# Antibody edits against a DUF4168 protein

The binder, an antibody Fv, covers a largely helical, acidic surface on a DUF4168 domain-containing protein from Rhodobacterales. The structures and all effects on binding described here come from computed models, with nothing measured.

Target sequence: MPNAKMFTTALTALTIAVAPVATLPAMAQQSTAQAEISDTELDAFVVAFEDVIAIEQEYGTRLQDVTDEAEKQALINEAQAEITQAVEEAPDIEVDRYVEILEIAQADPDLQAKLTSRLQN

Starting design: VH: EVQLQQSGAELVKPGASVKLSCKASGYTFTDHLMHWVKQRPGRGLEWIGRINPEKGYIKYNLKFKSKATLTVDKPSSTAYMQLSSLTSEDSAVYYCARDLGKKDYNFAYWGQGTTLTVSS VL: QAVVTQESALTTSPGETVTLTCRSSTGAVTTSHFANWVQEKPRHLFTGLIGGKNKRIPGVPARFSGSLIGNKAALTITGAQTEDEAIYFCALREGGLWVFGGGTKLTVL

Folding the sequences together gives this model.
Amino acid sequence: MPNAKMFTTALTALTIAVAPVATLPAMAQQSTAQAEISDTELDAFVVAFEDVIAIEQEYGTRLQDVTDEAEKQALINEAQAEITQAVEEAPDIEVDRYVEILEIAQADPDLQAKLTSRLQN
Amino acid sequence: EVQLQQSGAELVKPGASVKLSCKASGYTFTDHLMHWVKQRPGRGLEWIGRINPEKGYIKYNLKFKSKATLTVDKPSSTAYMQLSSLTSEDSAVYYCARDLGKKDYNFAYWGQGTTLTVSS
Amino acid sequence: QAVVTQESALTTSPGETVTLTCRSSTGAVTTSHFANWVQEKPRHLFTGLIGGKNKRIPGVPARFSGSLIGNKAALTITGAQTEDEAIYFCALREGGLWVFGGGTKLTVL
Repeated sequence: MPNAKMFTTALTALTIAVAPVATLPAMAQQSTAQAEISDTELDAFVVAFEDVIAIEQEYGTRLQDVTDEAEKQALINEAQAEITQAVEEAPDIEVDRYVEILEIAQADPDLQAKLTSRLQN
Repeated sequence: EVQLQQSGAELVKPGASVKLSCKASGYTFTDHLMHWVKQRPGRGLEWIGRINPEKGYIKYNLKFKSKATLTVDKPSSTAYMQLSSLTSEDSAVYYCARDLGKKDYNFAYWGQGTTLTVSS
Repeated sequence: QAVVTQESALTTSPGETVTLTCRSSTGAVTTSHFANWVQEKPRHLFTGLIGGKNKRIPGVPARFSGSLIGNKAALTITGAQTEDEAIYFCALREGGLWVFGGGTKLTVL
């Protein structure tokens, strides 16, 4: 089940695919962004996040059986592509908003609790 | 009128490959996902995978990832599924099915099915 | 991998209300499973009835409705008609993968 480490791990994987770190501007906006996340957006985020977790679990299992480094890198690249596709095709949420909610959740225990409750239902 | 016209029945030998087609008409081909589904008598339906014709994104059921290859030809509005290394377990009716939109998550319209028989 | 279970057969009569159910081996069915219902009539005639979030597919008669009841997805036919005799499949989505049930043969006598 999800916990604080799962949100941090998922953010790290998506950040590698997206861009260099821009922590200062994002940190300045975190408190106001929490007030702007509706229940509808949280529900949509959870659907996309569950897809991402499922992809990470599948590829994590496959990677344990692989010894060739080129093959490992190919699987990692494939997983990153599937995560991007899952977020792009997720209902009722856009990629930028998904990433924003994920970043806020990394530092917000109340938001983590709301998301964890939805993921367990 | 939305139509999904699938290719005709196939009789093939074990070990061969076959390429099934699904020609779409009556809508914008690239606005919708195309799913493929397997039906064996008494065993219900199995989802094989789906393809996004616009961006080429494919998702496979893990059971079929080394068996099926999904492709599209945008100019002809045709989706294809190739099945490789055929065995008797691949004998089934195969359907293509289209959603109402890529984010809608449904199986709204179906082709008529293609019967594949793998016989020695 | 999830197993999706449906009643194998149900019998009803014209004008009656009948409910078909769809259960997941992994737990309660929720709106995040995007339950779908599909009808198969003779000669491989497949028609989508209910899509994700219990939305009726355009052109499907209003007597068909989708819902969540208890821990299951449900298809209710309110005022069944003789032409509703068919096999009904549900599909549930988990982690980007779809799983179909075994189908329910509905007989309308």

HC and LC mark the binder's heavy and light chains, each numbered sequentially. At the start, HC faces the target's E78–E94 stretch, while LC reaches target V47, D51, P91 and D92. Each mutant is built on the working design, the best up to that point, and compared with it.

## The CDR-L3 loop

Q: LC E94 has no lasting contact with the target. Would LC E94→S be likely to compromise the binder's hold?

A: Unlikely; the predicted hold tightens, and this mutant becomes the working design. The serine makes no lasting contact either. Elsewhere, HC Y57 settles against target E89, while HC K103 and Y105 lose some polar contacts. These shifts do not explain the gain, but removing a negative charge near an acidic surface may reduce repulsion.

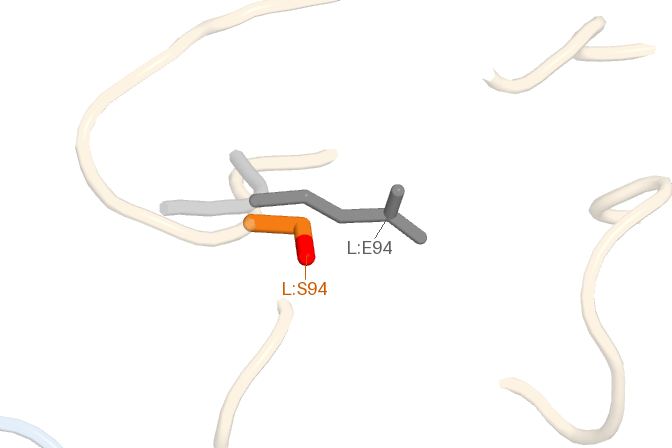
LC E94→S, with no target residue near enough to draw; close-ups show old side chains in gray, new ones in orange and target residues in blue. Throughout, dashed lines are the polar contacts of just the one model drawn; a bond that most other predictions lack is treated as absent in the text.

## The HC loops around target E89

Q: In CDR-H2, HC Y57 rests on target Q85 and E89 and hydrogen-bonds to E88, while HC K59 forms a salt bridge with target E82. HC K103, in CDR-H3, lies along target E89–P91 and bonds to the backbone of E88 and A90. How does a mutant with HC Y57→T, K59→N and K103→H stack up against the working design?

A: Far behind in predicted binding. The threonine and asparagine only graze the target, and the histidine keeps just the bond to target A90. The shorter side chains probably lack reach and charge, though no single edit can be blamed.

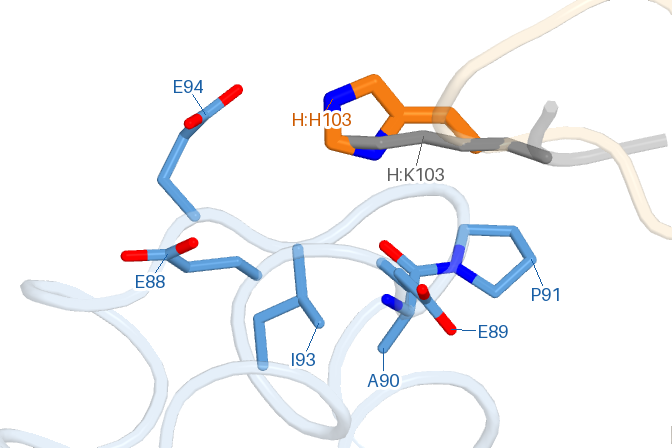
HC K103→H beside target E88–P91, I93 and E94.

Q: HC N52, in CDR-H2, hydrogen-bonds to target E89. Could HC N52→R weaken the interaction?

A: Yes, it is predicted to weaken it greatly. The model cannot place the binder reliably, so the new contacts are unknown. Arginine complements glutamate in charge, but may be too bulky here.

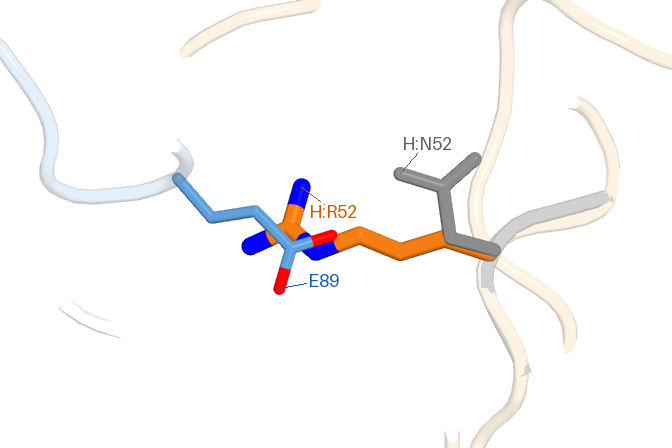
HC N52→R near target E89, with the mutant overlaid on the earlier pose.

Q: Would HC N52→T, replacing the same hydrogen-bond partner of target E89, be a gain or a loss?

A: A large predicted loss. Threonine only brushes target E89, probably because its hydroxyl cannot reach as far as the asparagine amide.

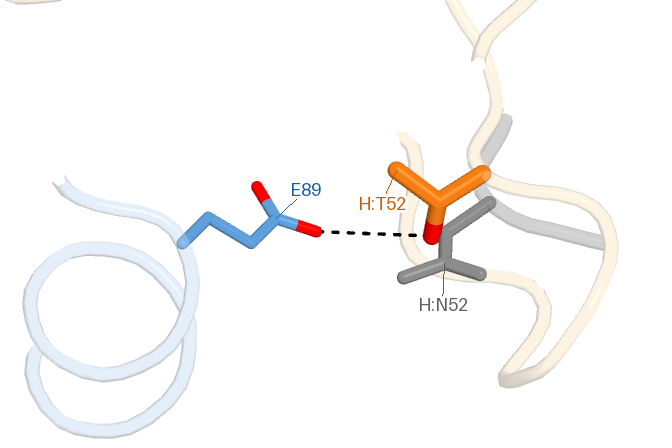
HC N52→T beside target E89.

Q: HC L33, in CDR-H1, grazes target E89, HC N52 bonds to it, and HC K59 pairs with target E82. Should I expect HC L33→R, N52→K and K59→T to leave binding intact?

A: No, predicted binding changes much for the worse. The lysine forms a salt bridge with target E89, but the arginine only skims it and the threonine loses E82. The binder also moves, and HC R50 and K55 lose their salt bridges to target E89 and E88. Crowding long, positive side chains around one glutamate may disrupt the existing network.

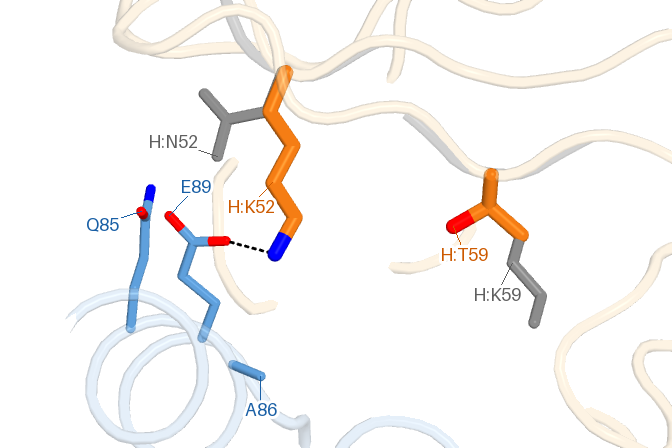
HC N52→K and K59→T near target Q85, A86 and E89, with the old binder overlaid on the new pose.

Q: Does the binder bind better with HC N52→Q, which lengthens the amide that bonds to target E89?

A: No, it is predicted to bind worse, though the drop is smaller than with arginine or threonine. Glutamine keeps the hydrogen bond, so the contacts do not explain the loss. The site seems to suit both asparagine's amide and its length.

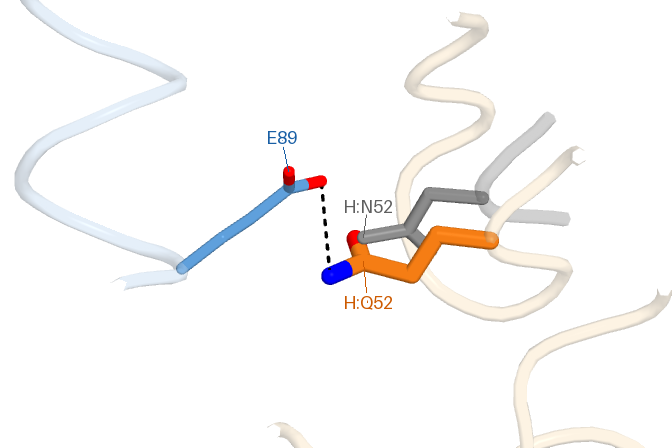
HC N52→Q beside target E89.

Q: HC R50, in CDR-H2, forms a salt bridge with target E89, HC Y57 covers target Q85, E88 and E89, and HC K103 grips the backbone at target E88 and A90. Would HC R50→Y, Y57→H and K103→Y be likely to compromise the hold?

A: Yes, the modelled hold loosens. HC Y50 and H57 both hydrogen-bond to target E89, and H57 also bonds to Q85. However, HC Y103 merely leans on target E89, and the salt bridge from HC K59 disappears. Neutral contacts may be poor substitutes for two positive charges on this surface.

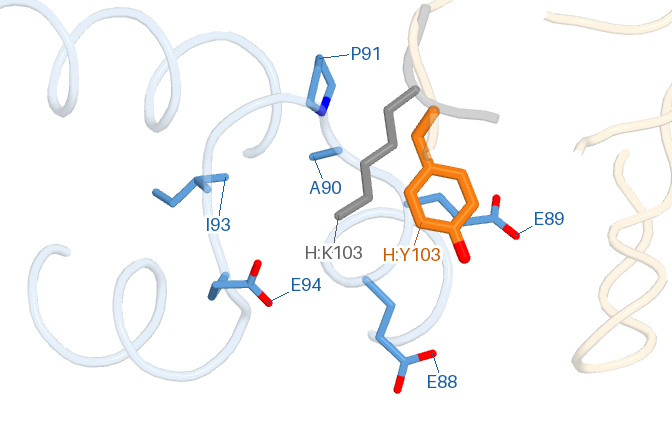
HC K103→Y beside target E88–P91, I93 and E94.

## CDR-L3 and target D51

Q: LC R93 forms a salt bridge with target D51. How does the LC R93→L mutant compare with the working design?

A: It falls far behind in predicted binding, and no dependable bound arrangement emerges. Leucine cannot pair with a carboxylate, which suggests that this salt bridge anchors LC.

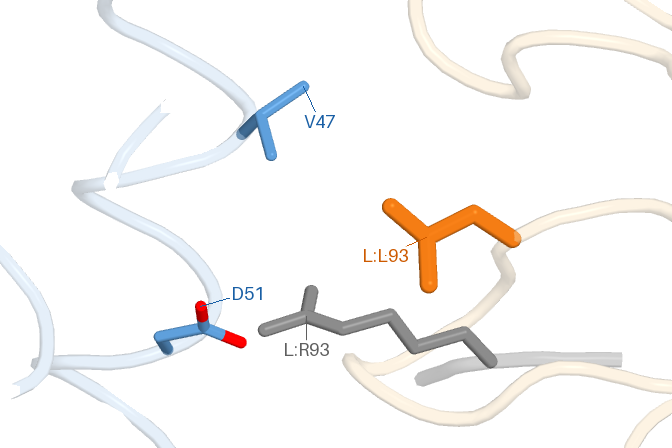
LC R93→L near target V47 and D51.

Q: HC Y105, in CDR-H3, rests against target P91, while LC R93 and the backbone of LC G96 both engage target D51. Could HC Y105→D, LC R93→F and LC G96→L weaken the interaction?

A: Yes, severely, according to the prediction, and the binder's placement is too uncertain to read contacts from. Losing the arginine again may be enough, but trading a ring for an acid or crowding the glycine site could also contribute.

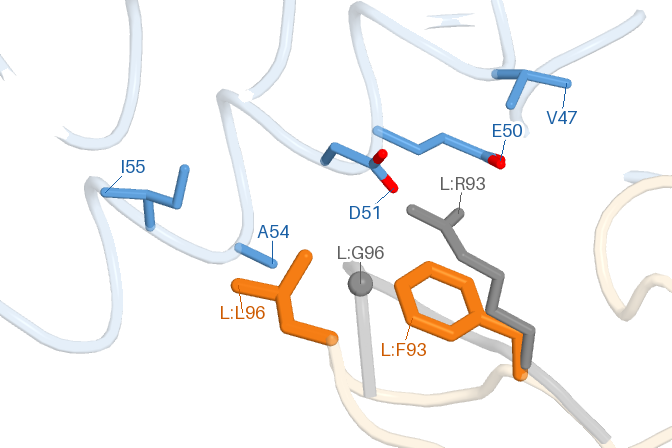
LC R93→F and G96→L near target V47, E50, D51, A54 and I55, with the mutant overlaid on the earlier pose.

## CDR-H2 and the CDR-L1 edge

Q: HC Y57 lies on target Q85 and E89 and bonds to E88. Would HC Y57→H alone be a gain or a loss?

A: A predicted loss. Histidine sits against target E82 and Q85 without the E88 bond, and HC N52 loses its bond to target E89. Although CDR-H3 gains backbone bonds, tyrosine's longer ring and hydroxyl seem to fit this helix better.

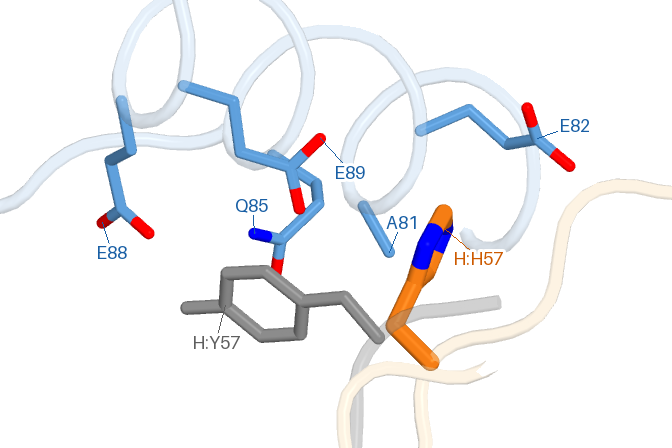
HC Y57→H among target A81, E82, Q85, E88 and E89.

Q: LC S32, in CDR-L1, lightly touches target V47 and E50. Should I expect LC S32→A to change binding?

A: No, predicted binding stays about level, and the working design keeps its serine. Alanine still grazes target V47, so the hydroxyl apparently contributes little.

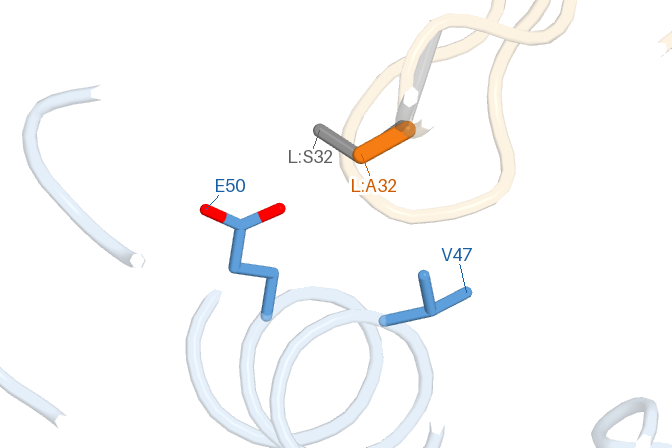
LC S32→A beside target V47 and E50.

Q: HC Y57 contacts target Q85, E88 and E89. LC T30, in CDR-L1, skims target N121, and LC G95, in CDR-L3, skims target E50, D51 and A54. Does the binder do better with HC Y57→K, LC T30→S and LC G95→D?

A: No, its predicted binding is far worse. The lysine pairs with target E88, but HC K55 loses its own bridge there, and HC K65 loses one to target E58. The serine falls out of contact, and the aspartate presses on target A54, close to the acidic E50 and D51. Repulsion there and loss of the tyrosine ring are both plausible causes.

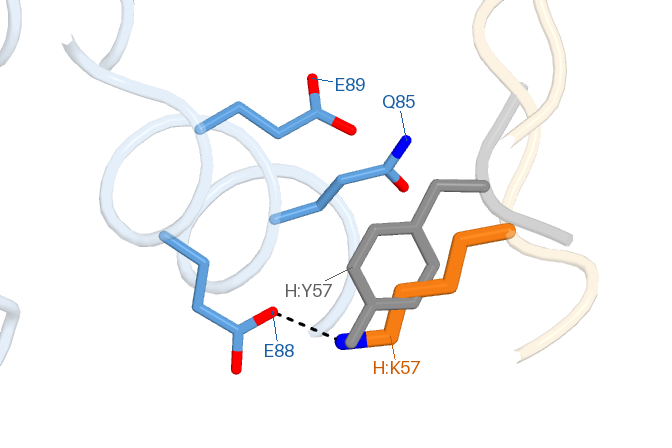
HC Y57→K beside target Q85, E88 and E89.

Q: HC L33 grazes target E89, HC D104 in CDR-H3 has no lasting contact, and LC T30 skims target N121. Would HC L33→I, HC D104→E and LC T30→R be likely to compromise the hold?

A: Unlikely; the predicted hold tightens, and all three edits enter the working design. The arginine lies against target N121 and bonds to its backbone, while the two HC replacements behave much as before. HC K103 also regains a backbone bond to target I93, and LC F34 meets target P91. The arginine's reach is a plausible cause, but it is not tested alone.

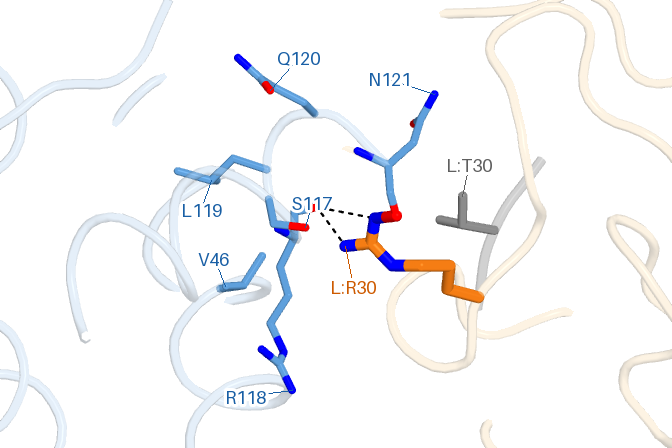
LC T30→R near target V46 and S117–N121.

Q: LC S32 now only brushes target V47. How does the LC S32→R mutant stack up against the working design?

A: Ahead in predicted binding, so the edit is kept. Arginine forms a salt bridge with target E50, bonds to the backbone of R118 and L119, and nestles against L119. Its length and charge probably let it link two helices in a way that serine and alanine cannot.

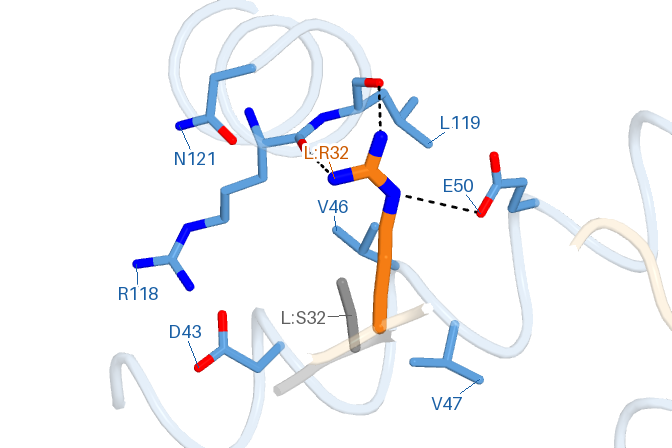
LC S32→R among target D43, V46, V47, E50, R118, L119 and N121.

## The whole interface

The best design overall carries HC L33→I and D104→E with LC T30→R, S32→R and E94→S. Its modelled interface is confident, and its predicted binding is far better than at the start.

Final design: VH: EVQLQQSGAELVKPGASVKLSCKASGYTFTDHIMHWVKQRPGRGLEWIGRINPEKGYIKYNLKFKSKATLTVDKPSSTAYMQLSSLTSEDSAVYYCARDLGKKEYNFAYWGQGTTLTVSS VL: QAVVTQESALTTSPGETVTLTCRSSTGAVRTRHFANWVQEKPRHLFTGLIGGKNKRIPGVPARFSGSLIGNKAALTITGAQTEDEAIYFCALRSGGLWVFGGGTKLTVL

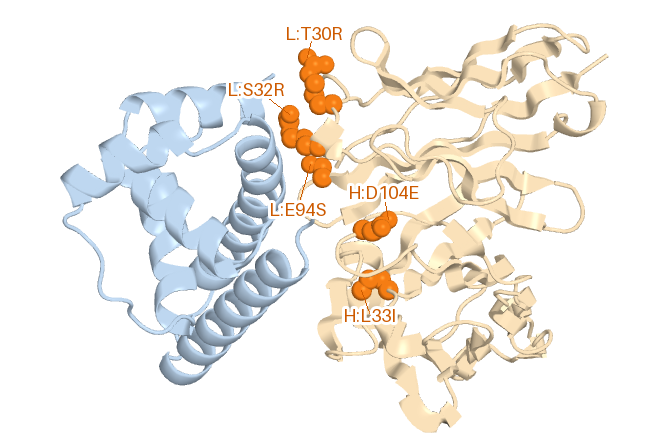
The final complex, with the target in pale blue, the binder in pale orange and the changed side chains as orange spheres.

The predictions favor well-placed positive charges against this target's acids. Single edits support arginine at LC 93 for target D51 and at LC 32 for target E50, along with asparagine at HC 52 for target E89 and tyrosine at HC 57 across target Q85, E88 and E89.

Support is less direct for HC R50, K55 and K59 and LC K53, which pair with target E89, E88, E82 and D92 respectively. The same is true of HC K103 and LC R30, which reach the target backbone, and of the rings of HC Y105 and LC F34 against target P91.

The models disfavor resizing HC N52, even to add positive charge, shrinking the HC Y57 ring, and making LC 93 hydrophobic. Acidic side chains in CDR-L3 also look best avoided.